Our target is an acyl carrier protein from Streptomyces. The site we are looking at is a mostly helical surface, where small hydrophobic side chains form a patch bordered by acidic residues and a tryptophan.

Here is the target: MAHAQHSPETVRTWLITCFAGHVRLPAQEIDPVRPFSDYGLNSVGSVGLAADIEDHCGVVVTADEMWDHPSVDALGLLIARKLADTPAGALDSAN

And here is our starting design, a helical minibinder of 83 residues: SSIYRYAKRALEDIKANVKDPRAFKPIMMMVDVVLYFGDKELIELFIDVLEKHIEFLKEEGDEEAEEDTEEVEKALKRFKKLA

Structure prediction before any mutation:
């Protein structure tokens, strides 16, 4: 059985954990629809988050895209969309 | 470092779109990022971005562009002292 490292669900779960680290909160306290700025993410933190995304899944998120997708749910959907536009992004059993 | 490479690329992308009033906000947000790294290369790149945006804003000439110019010129003076 093949492993899907970058499904929409695994991206969302990873992103919650990553963002929680940047704002020093438990992952359970992150509301996926709430803007990152409500948790105090500043410009350096935003750049750090975008760099972590690129390191984790190879997806480049521009500064404009960070502003246009300012929550876990919004950003997670953008990342998943970019991954699907990269060749062979389908889950093993859920093409 | 990957955060540094991202910051440098972000500035280069801003520079490519610097002739647009929408560049003001991302430019000003990068002030703290460039200060965070503090290296000459990133500072010199940011100075170039600031100078080019000021040129654009002065060509626009409206009241909002004049206000933005004042803020960008203040940042430029600060970073030129660091270069």
């Amino acid at each position: 059985m093949a492993h899907a490292q970058h499904s929409p669900e695994t991206v969302r779960t990873w992103l919650i954990t990553c963002f929680a680290g940047h704002v020093r909160l438990p992952a359970q306290e992150i509301d996926p629809v709430r803007p990152f700025s409500d948790y105090g993410l500043n410009s350096v933190g935003s750049v750090g988050l975008a760099a972590d995304i690129e390191d984790h899944c190879g997806v480049v998120v521009t500064a404009d895209e960070m502003w246009d997708h300012p929550s876990v749910d919004a950003l997670g959907l953008l990342i998943a969309r970019k991954l699907a536009d990269t060749p062979a992004g389908a889950l093993d059993s859920a093409n | 470092s990957s955060i540094y490479r991202y910051a440098k690329r972000a500035l280069e992308d801003i520079k490519a779109n610097v002739k647009d009033p929408r560049a003001f906000k991302p430019i000003m947000m990068m002030v703290d990022v460039v200060l965070y790294f503090g290296d000459k290369e990133l500072i010199e790149l940011f100075i170039d971005v600031l100078e080019k945006h000021i040129e654009f804003l002065k060509e626009e000439g409206d009241e909002e562009a004049e206000e933005d110019t004042e803020e960008v010129e203040k940042a430029l003076k600060r970073f030129k002292k660091l270069a």

All the structures and binding changes you will meet are computational predictions, with no measurement behind them.

On the binder's first helix, I3 and Y6 lie against the patch around target V47, while S2 and R9 reach the target's D55 and E54. On its second helix, M29, V33 and Y36 between them meet target S43, V44, V47 and W67. Each mutant is made from the best design so far, which we call the template, and is compared with it.

We begin with D to K at position 32, and this mutant scores far below the template. Binder D32, on the second helix, only grazes target V44, yet with lysine there the binder can no longer be placed reliably on the target. So faint a contact does not explain why reversing the charge costs so much.

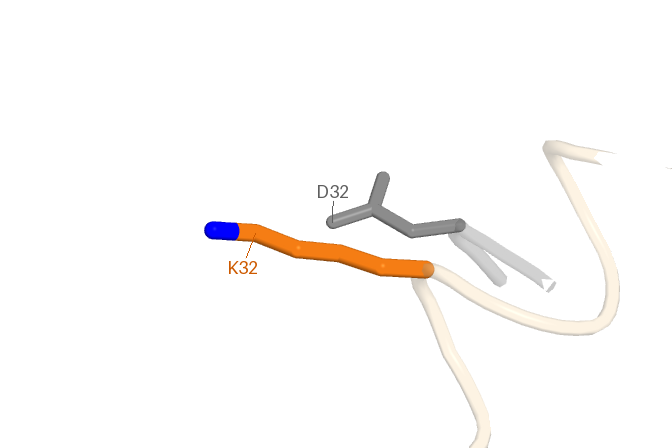
D to K at position 32, with the old side chain gray and the new one orange; target residues are blue in close-ups, though none is near enough to appear here. Throughout, dashed lines are the polar contacts of just the one model drawn; some don't hold up in repeat predictions, and the text doesn't count them.

Now take I to S at position 3 with A to K at position 7. The pair is computed to be strongly unfavorable. Binder I3 rests on target V47 and G48, while A7, a turn along the helix, has no steady partner. The mutant's placement is uncertain. Serine probably covers that nonpolar surface poorly, but the long, charged lysine could also be responsible.

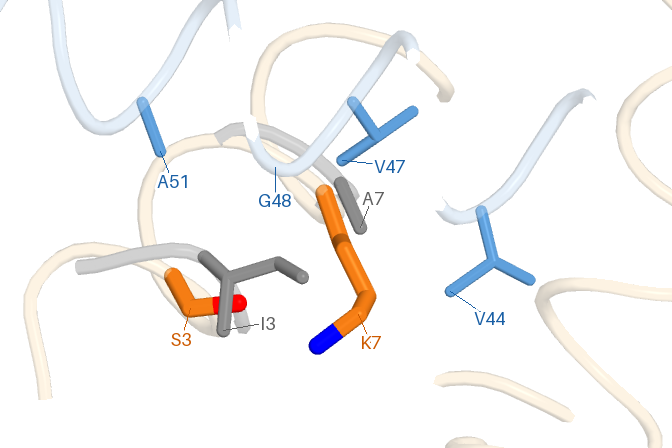
I to S at position 3 and A to K at position 7, laid onto the template's pose beside target V44, V47, G48 and A51.

The next mutant combines Y to R at position 6, V to F at position 33 and Y to E at position 36, and is expected to be a much weaker binder. In the template, Y6 lies across target V47, A50 and V61 and hydrogen-bonds to the backbone of V61 and A63. Binder V33 and Y36 share target V44. No dependable complex emerges, plausibly because charges and a bulky ring now face a closely fitted hydrophobic patch.

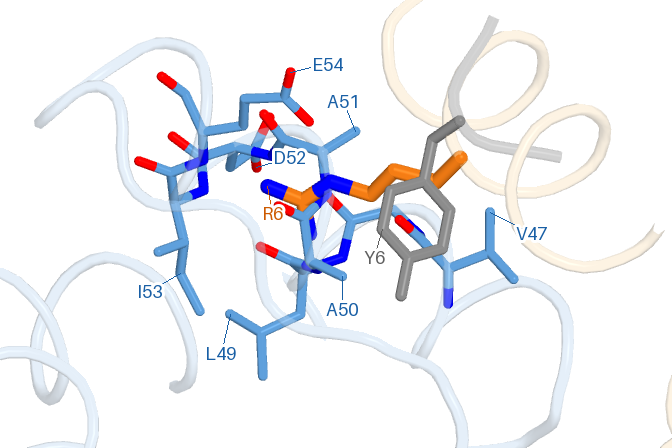
Y to R at position 6, overlaid on the template's pose, with the target stretch from V47 to E54.

What about Y to W at position 6, R to Y at position 9 and Y to V at position 36? By the score, this is far inferior. Tryptophan lacks the hydroxyl of binder Y6, tyrosine cannot form R9's salt bridge to target E54, and valine has less reach toward target V44. The binding geometry becomes unclear, and any of these changes could contribute.

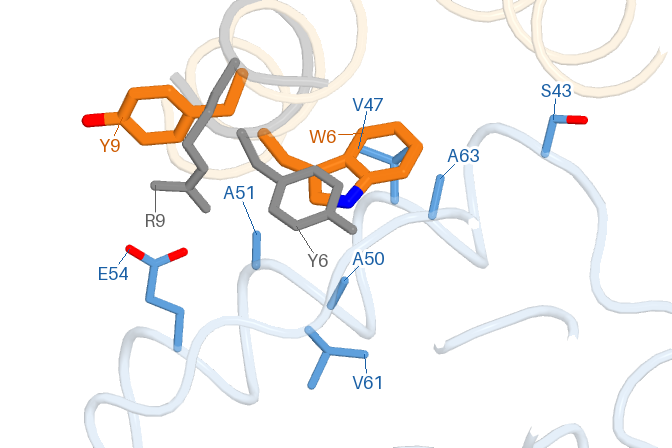
Y to W at position 6 and R to Y at position 9, set on the template's pose near target V47, A50, E54, V61 and A63.

V to I at position 33, on its own, scores far below the template. Binder V33 nestles against target S43, V44 and V47. Isoleucine is also hydrophobic and branched, and just one carbon larger, yet it leaves the binder without a convincing placement. We can infer that this spot has very little spare room.

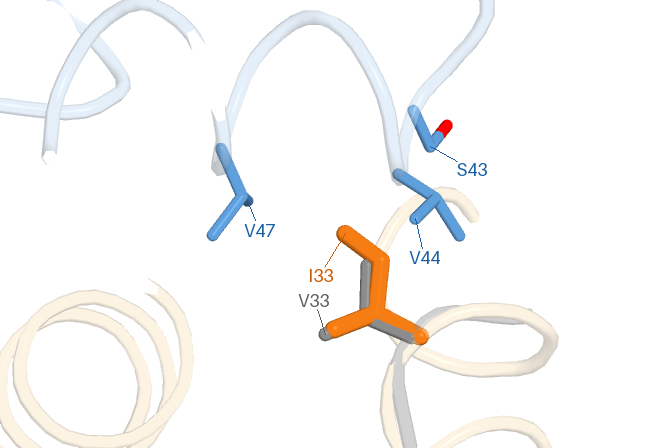
V to I at position 33, superimposed on the template's pose, with target S43, V44 and V47.

On the first helix, we have I to H at position 3, A to I at position 7 and R to S at position 9. Together they are computed to be highly unfavorable. A polar ring replaces the isoleucine over target V47 and G48, position 7 gains bulk, and the charge that paired with target E54 disappears. The resulting complex is too uncertain for us to separate those effects.

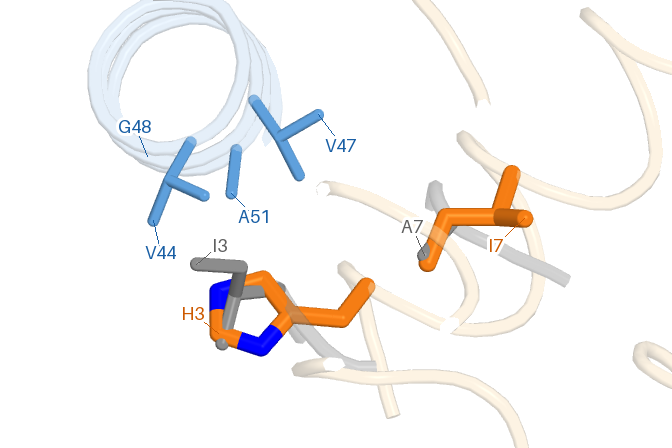
I to H at position 3 and A to I at position 7, with target V44, V47, G48 and A51.

With M to V at position 29, we expect a weaker binder. Both residues hydrogen-bond to target S43 through their backbone, but only methionine reaches target W67. A long, flexible side chain can settle against a tryptophan ring, and the shorter valine's loss of that contact is a likely cause.

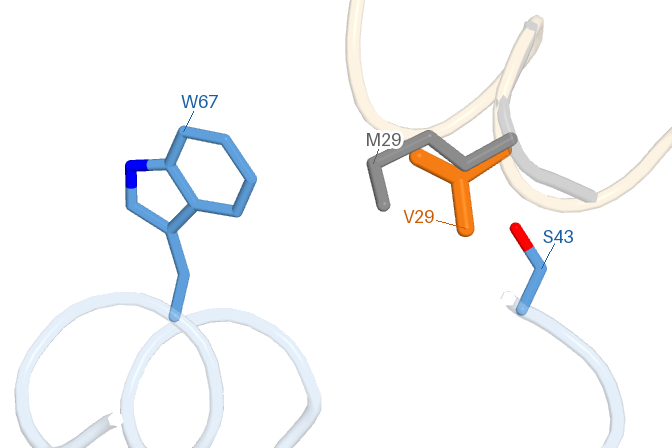
M to V at position 29, beside target S43 and W67.

Next come S to L at position 2, I to W at position 3 and M to F at position 29, and the mutant scores about level with the template. Binder L2 trades a hydrogen bond to target D55 for packing against A51 and D55. W3 leaves target V47, meets H22, G48 and A51, and hydrogen-bonds to D52. Binder F29 keeps the backbone bond and touches target S43, S46, V47 and W67. Gains and losses may cancel, and the template stays.

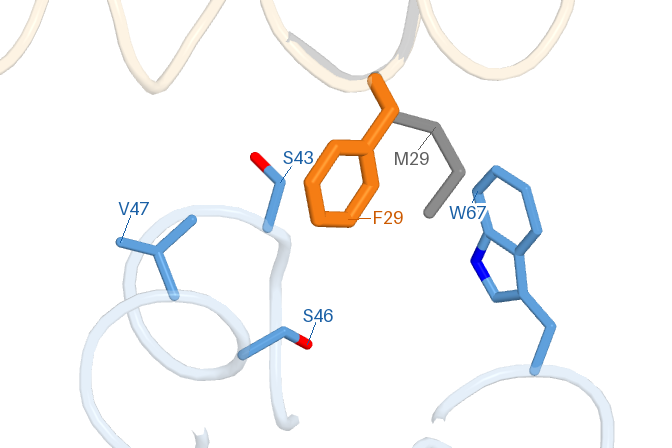
M to F at position 29, among target S43, S46, V47 and W67.

Consider R to S at position 9, K to E at position 19 and A to M at position 23. This mutant is much inferior by the score, and its placement is unresolved. Of the original residues, only R9 steadily engages the target, through E54, so the lost salt bridge is a natural suspect. Putting a negative charge in the binder's loop at position 19 may also suit this acidic target poorly.

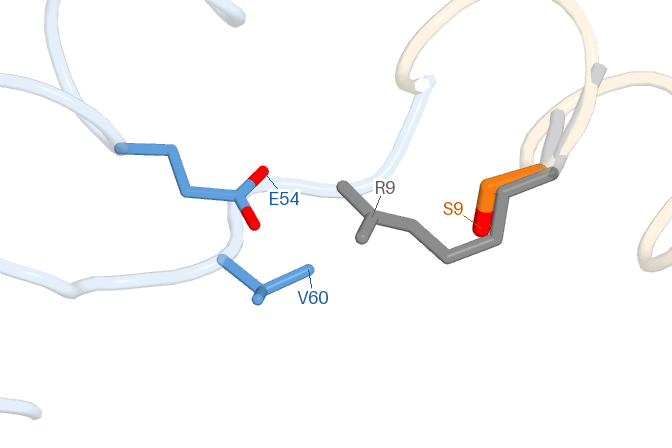
R to S at position 9, laid onto the template's pose, with target E54 and V60.

Y to F at position 36 is computed to be roughly neutral. Either ring leans on target V44, which suggests that the aromatic surface does the work and the hydroxyl is dispensable. The template keeps its tyrosine.

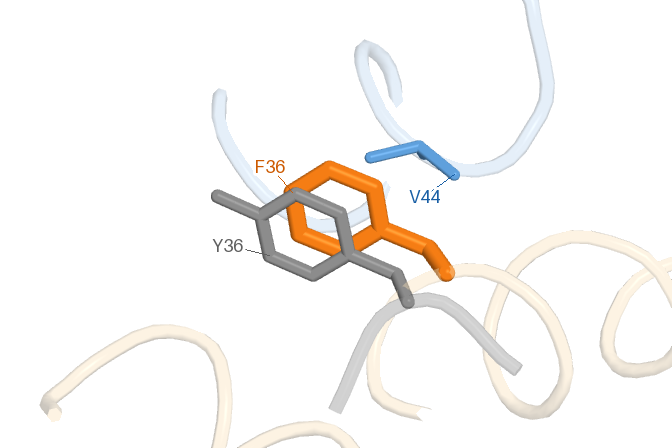
Y to F at position 36, next to target V44.

For S to M at position 2, the mutant scores below the template. Binder S2, at the start of the first helix, hydrogen-bonds to target D55. Methionine's side chain cannot do that, and the modelled complex becomes uncertain. Leucine gave up the same bond without a net cost, but it came with other mutations that may have compensated.

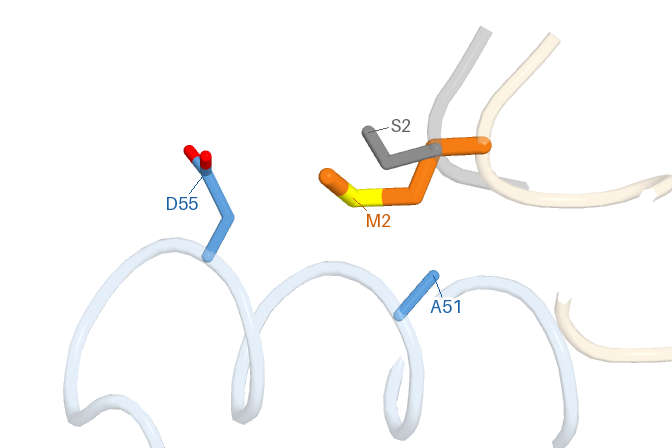
S to M at position 2, with target A51 and D55.

For M to F at position 30, the mutant scores above the template. Binder M30, on the second helix, has no lasting contact with the target, whereas phenylalanine reaches target V47 and A63. Its broad, rigid ring probably buries more of the hydrophobic patch that binder Y6 already uses. This mutant becomes our template.

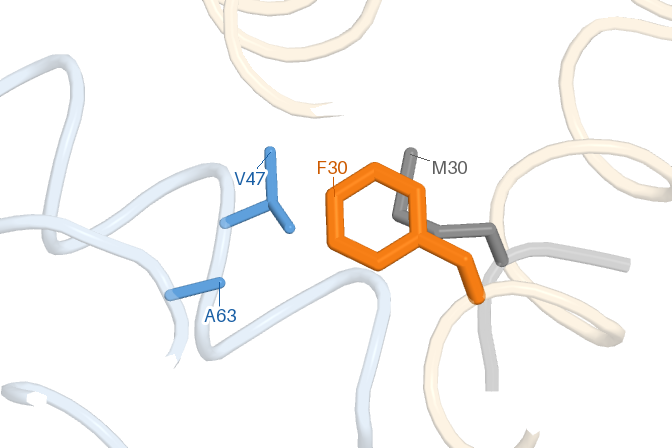
M to F at position 30, with target V47 and A63.

On that background, R to M at position 9 with P to F at position 26 is expected to give a far weaker binder. Methionine offers length but no charge for target E54. Binder P26 only brushes target D64 and W67, and a large ring there might crowd them or alter the helix. With no trustworthy arrangement of the two proteins, either mutation could be the cause.

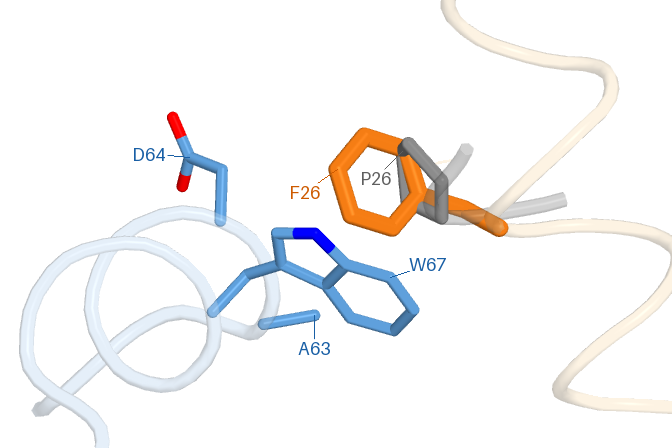
P to F at position 26, near target A63, D64 and W67.

Then we have Y to K at position 6 and R to Q at position 22, a pair computed to be very unfavorable. In this template, Y6 covers target V47, A50, A51 and V61 and bonds to the V61 backbone, while binder R22 merely skims target D68. The mutant has no well-defined placement. Losing the tyrosine seems the likelier cause, although it is not changed alone.

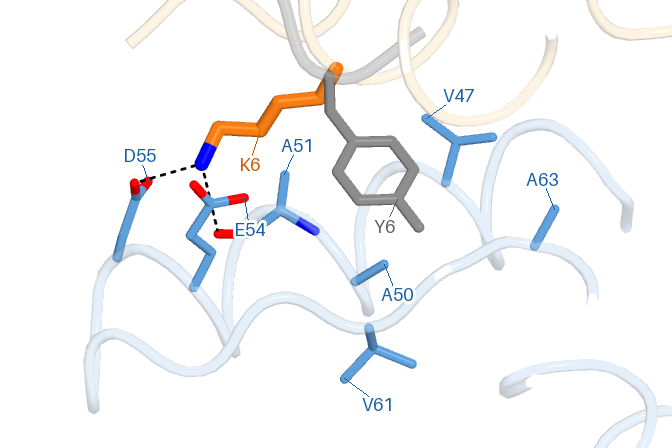
Y to K at position 6, with target residues including V47, A50, A51, E54 and V61.

A to S at position 7 together with K to N at position 25 is superior by the score. Binder position 7 makes only glancing contact with target V47, as alanine or as serine, and position 25 sits against target W67 both before and after. The contacts therefore offer no explanation, and we cannot credit either mutation separately. Both pass into the template.

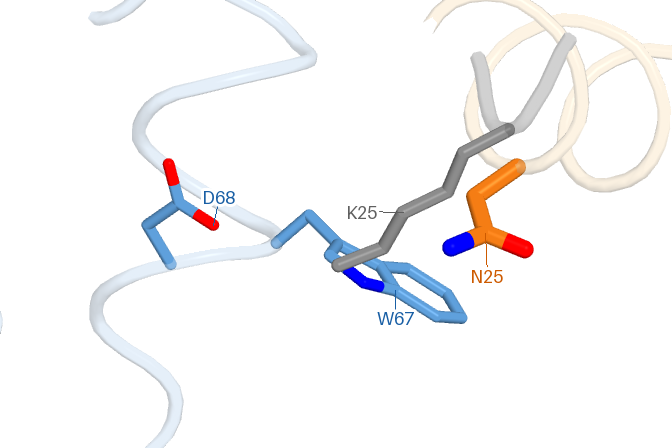
K to N at position 25, beside target W67 and D68.

Now add R to K at position 22, A to M at position 23 and E to R at position 59. This mutant is expected to be a stronger binder. None of these positions has a steady target contact in the template. Afterward, binder K22 forms a salt bridge with target D64, M23 lies against that same aspartate, and the unchanged P26 settles onto target A63. The start of the second helix thus appears better anchored. Binder R59, on the third helix, finds no partner, though its charge may suit an acidic target from a distance. All three are carried forward.

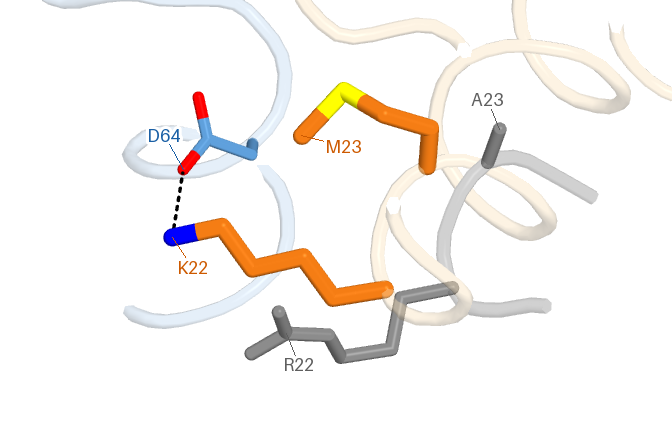
R to K at position 22 and A to M at position 23, with target D64.

With R to K at position 9, the score is essentially unchanged. Lysine keeps the salt bridge to target E54 but loses arginine's contact with V60. Elsewhere, binder I14 meets target A63, while binder D13 comes close to the like-charged target D64. Positive charge seems to be the main requirement at position 9, and the template retains arginine.

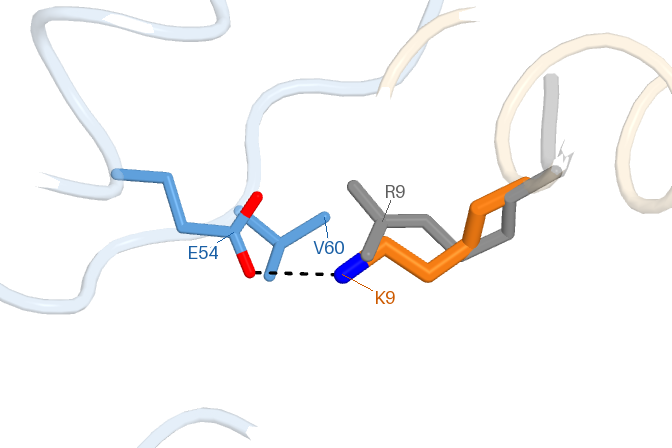
R to K at position 9, with target E54 and V60.

Our best design, then, carries S7, K22, M23, N25, F30 and R59. It scores far above the starting design, and its interface is predicted with confidence.

Here is its sequence: SSIYRYSKRALEDIKANVKDPKMFNPIMMFVDVVLYFGDKELIELFIDVLEKHIEFLKREGDEEAEEDTEEVEKALKRFKKLA

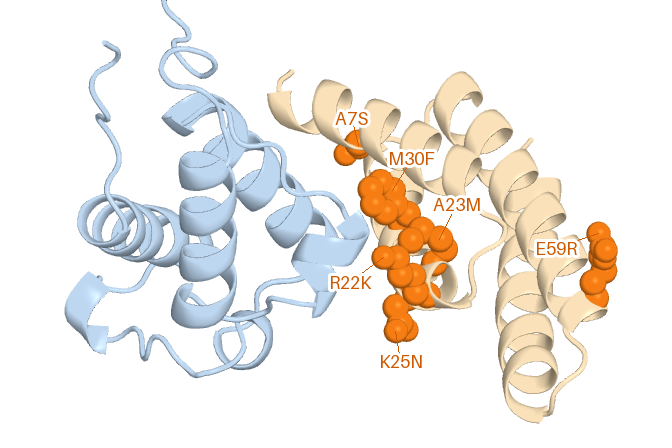
The whole final complex, with the target pale blue, the binder pale orange and the side chains that differ from the start as orange spheres.

So what does this target want from a binder? The predictions favor closely fitted hydrophobic cover around target V47, supplied by binder I3, Y6, F30 and V33. Single mutations support phenylalanine over methionine at position 30 and valine over isoleucine at 33. Tyrosine at 6 offers both a ring and hydrogen bonds to the target's backbone, although its replacements come only in combinations. Nearby, methionine is preferred to valine at 29, and either tyrosine or phenylalanine serves at 36.

Around that core, the predictions favor polar and positive partners for the target's acids. Binder S2 hydrogen-bonds to D55, binder R5 pairs with E54 and D55, and arginine or lysine at position 9 pairs with E54. Binder K22 and M23 engage target D64, while binder N25 rests on target W67. What they advise against is extra bulk at position 33, a lysine in place of D32 and, with less certainty, putting charges on the hydrophobic patch or removing the positive charge at position 9.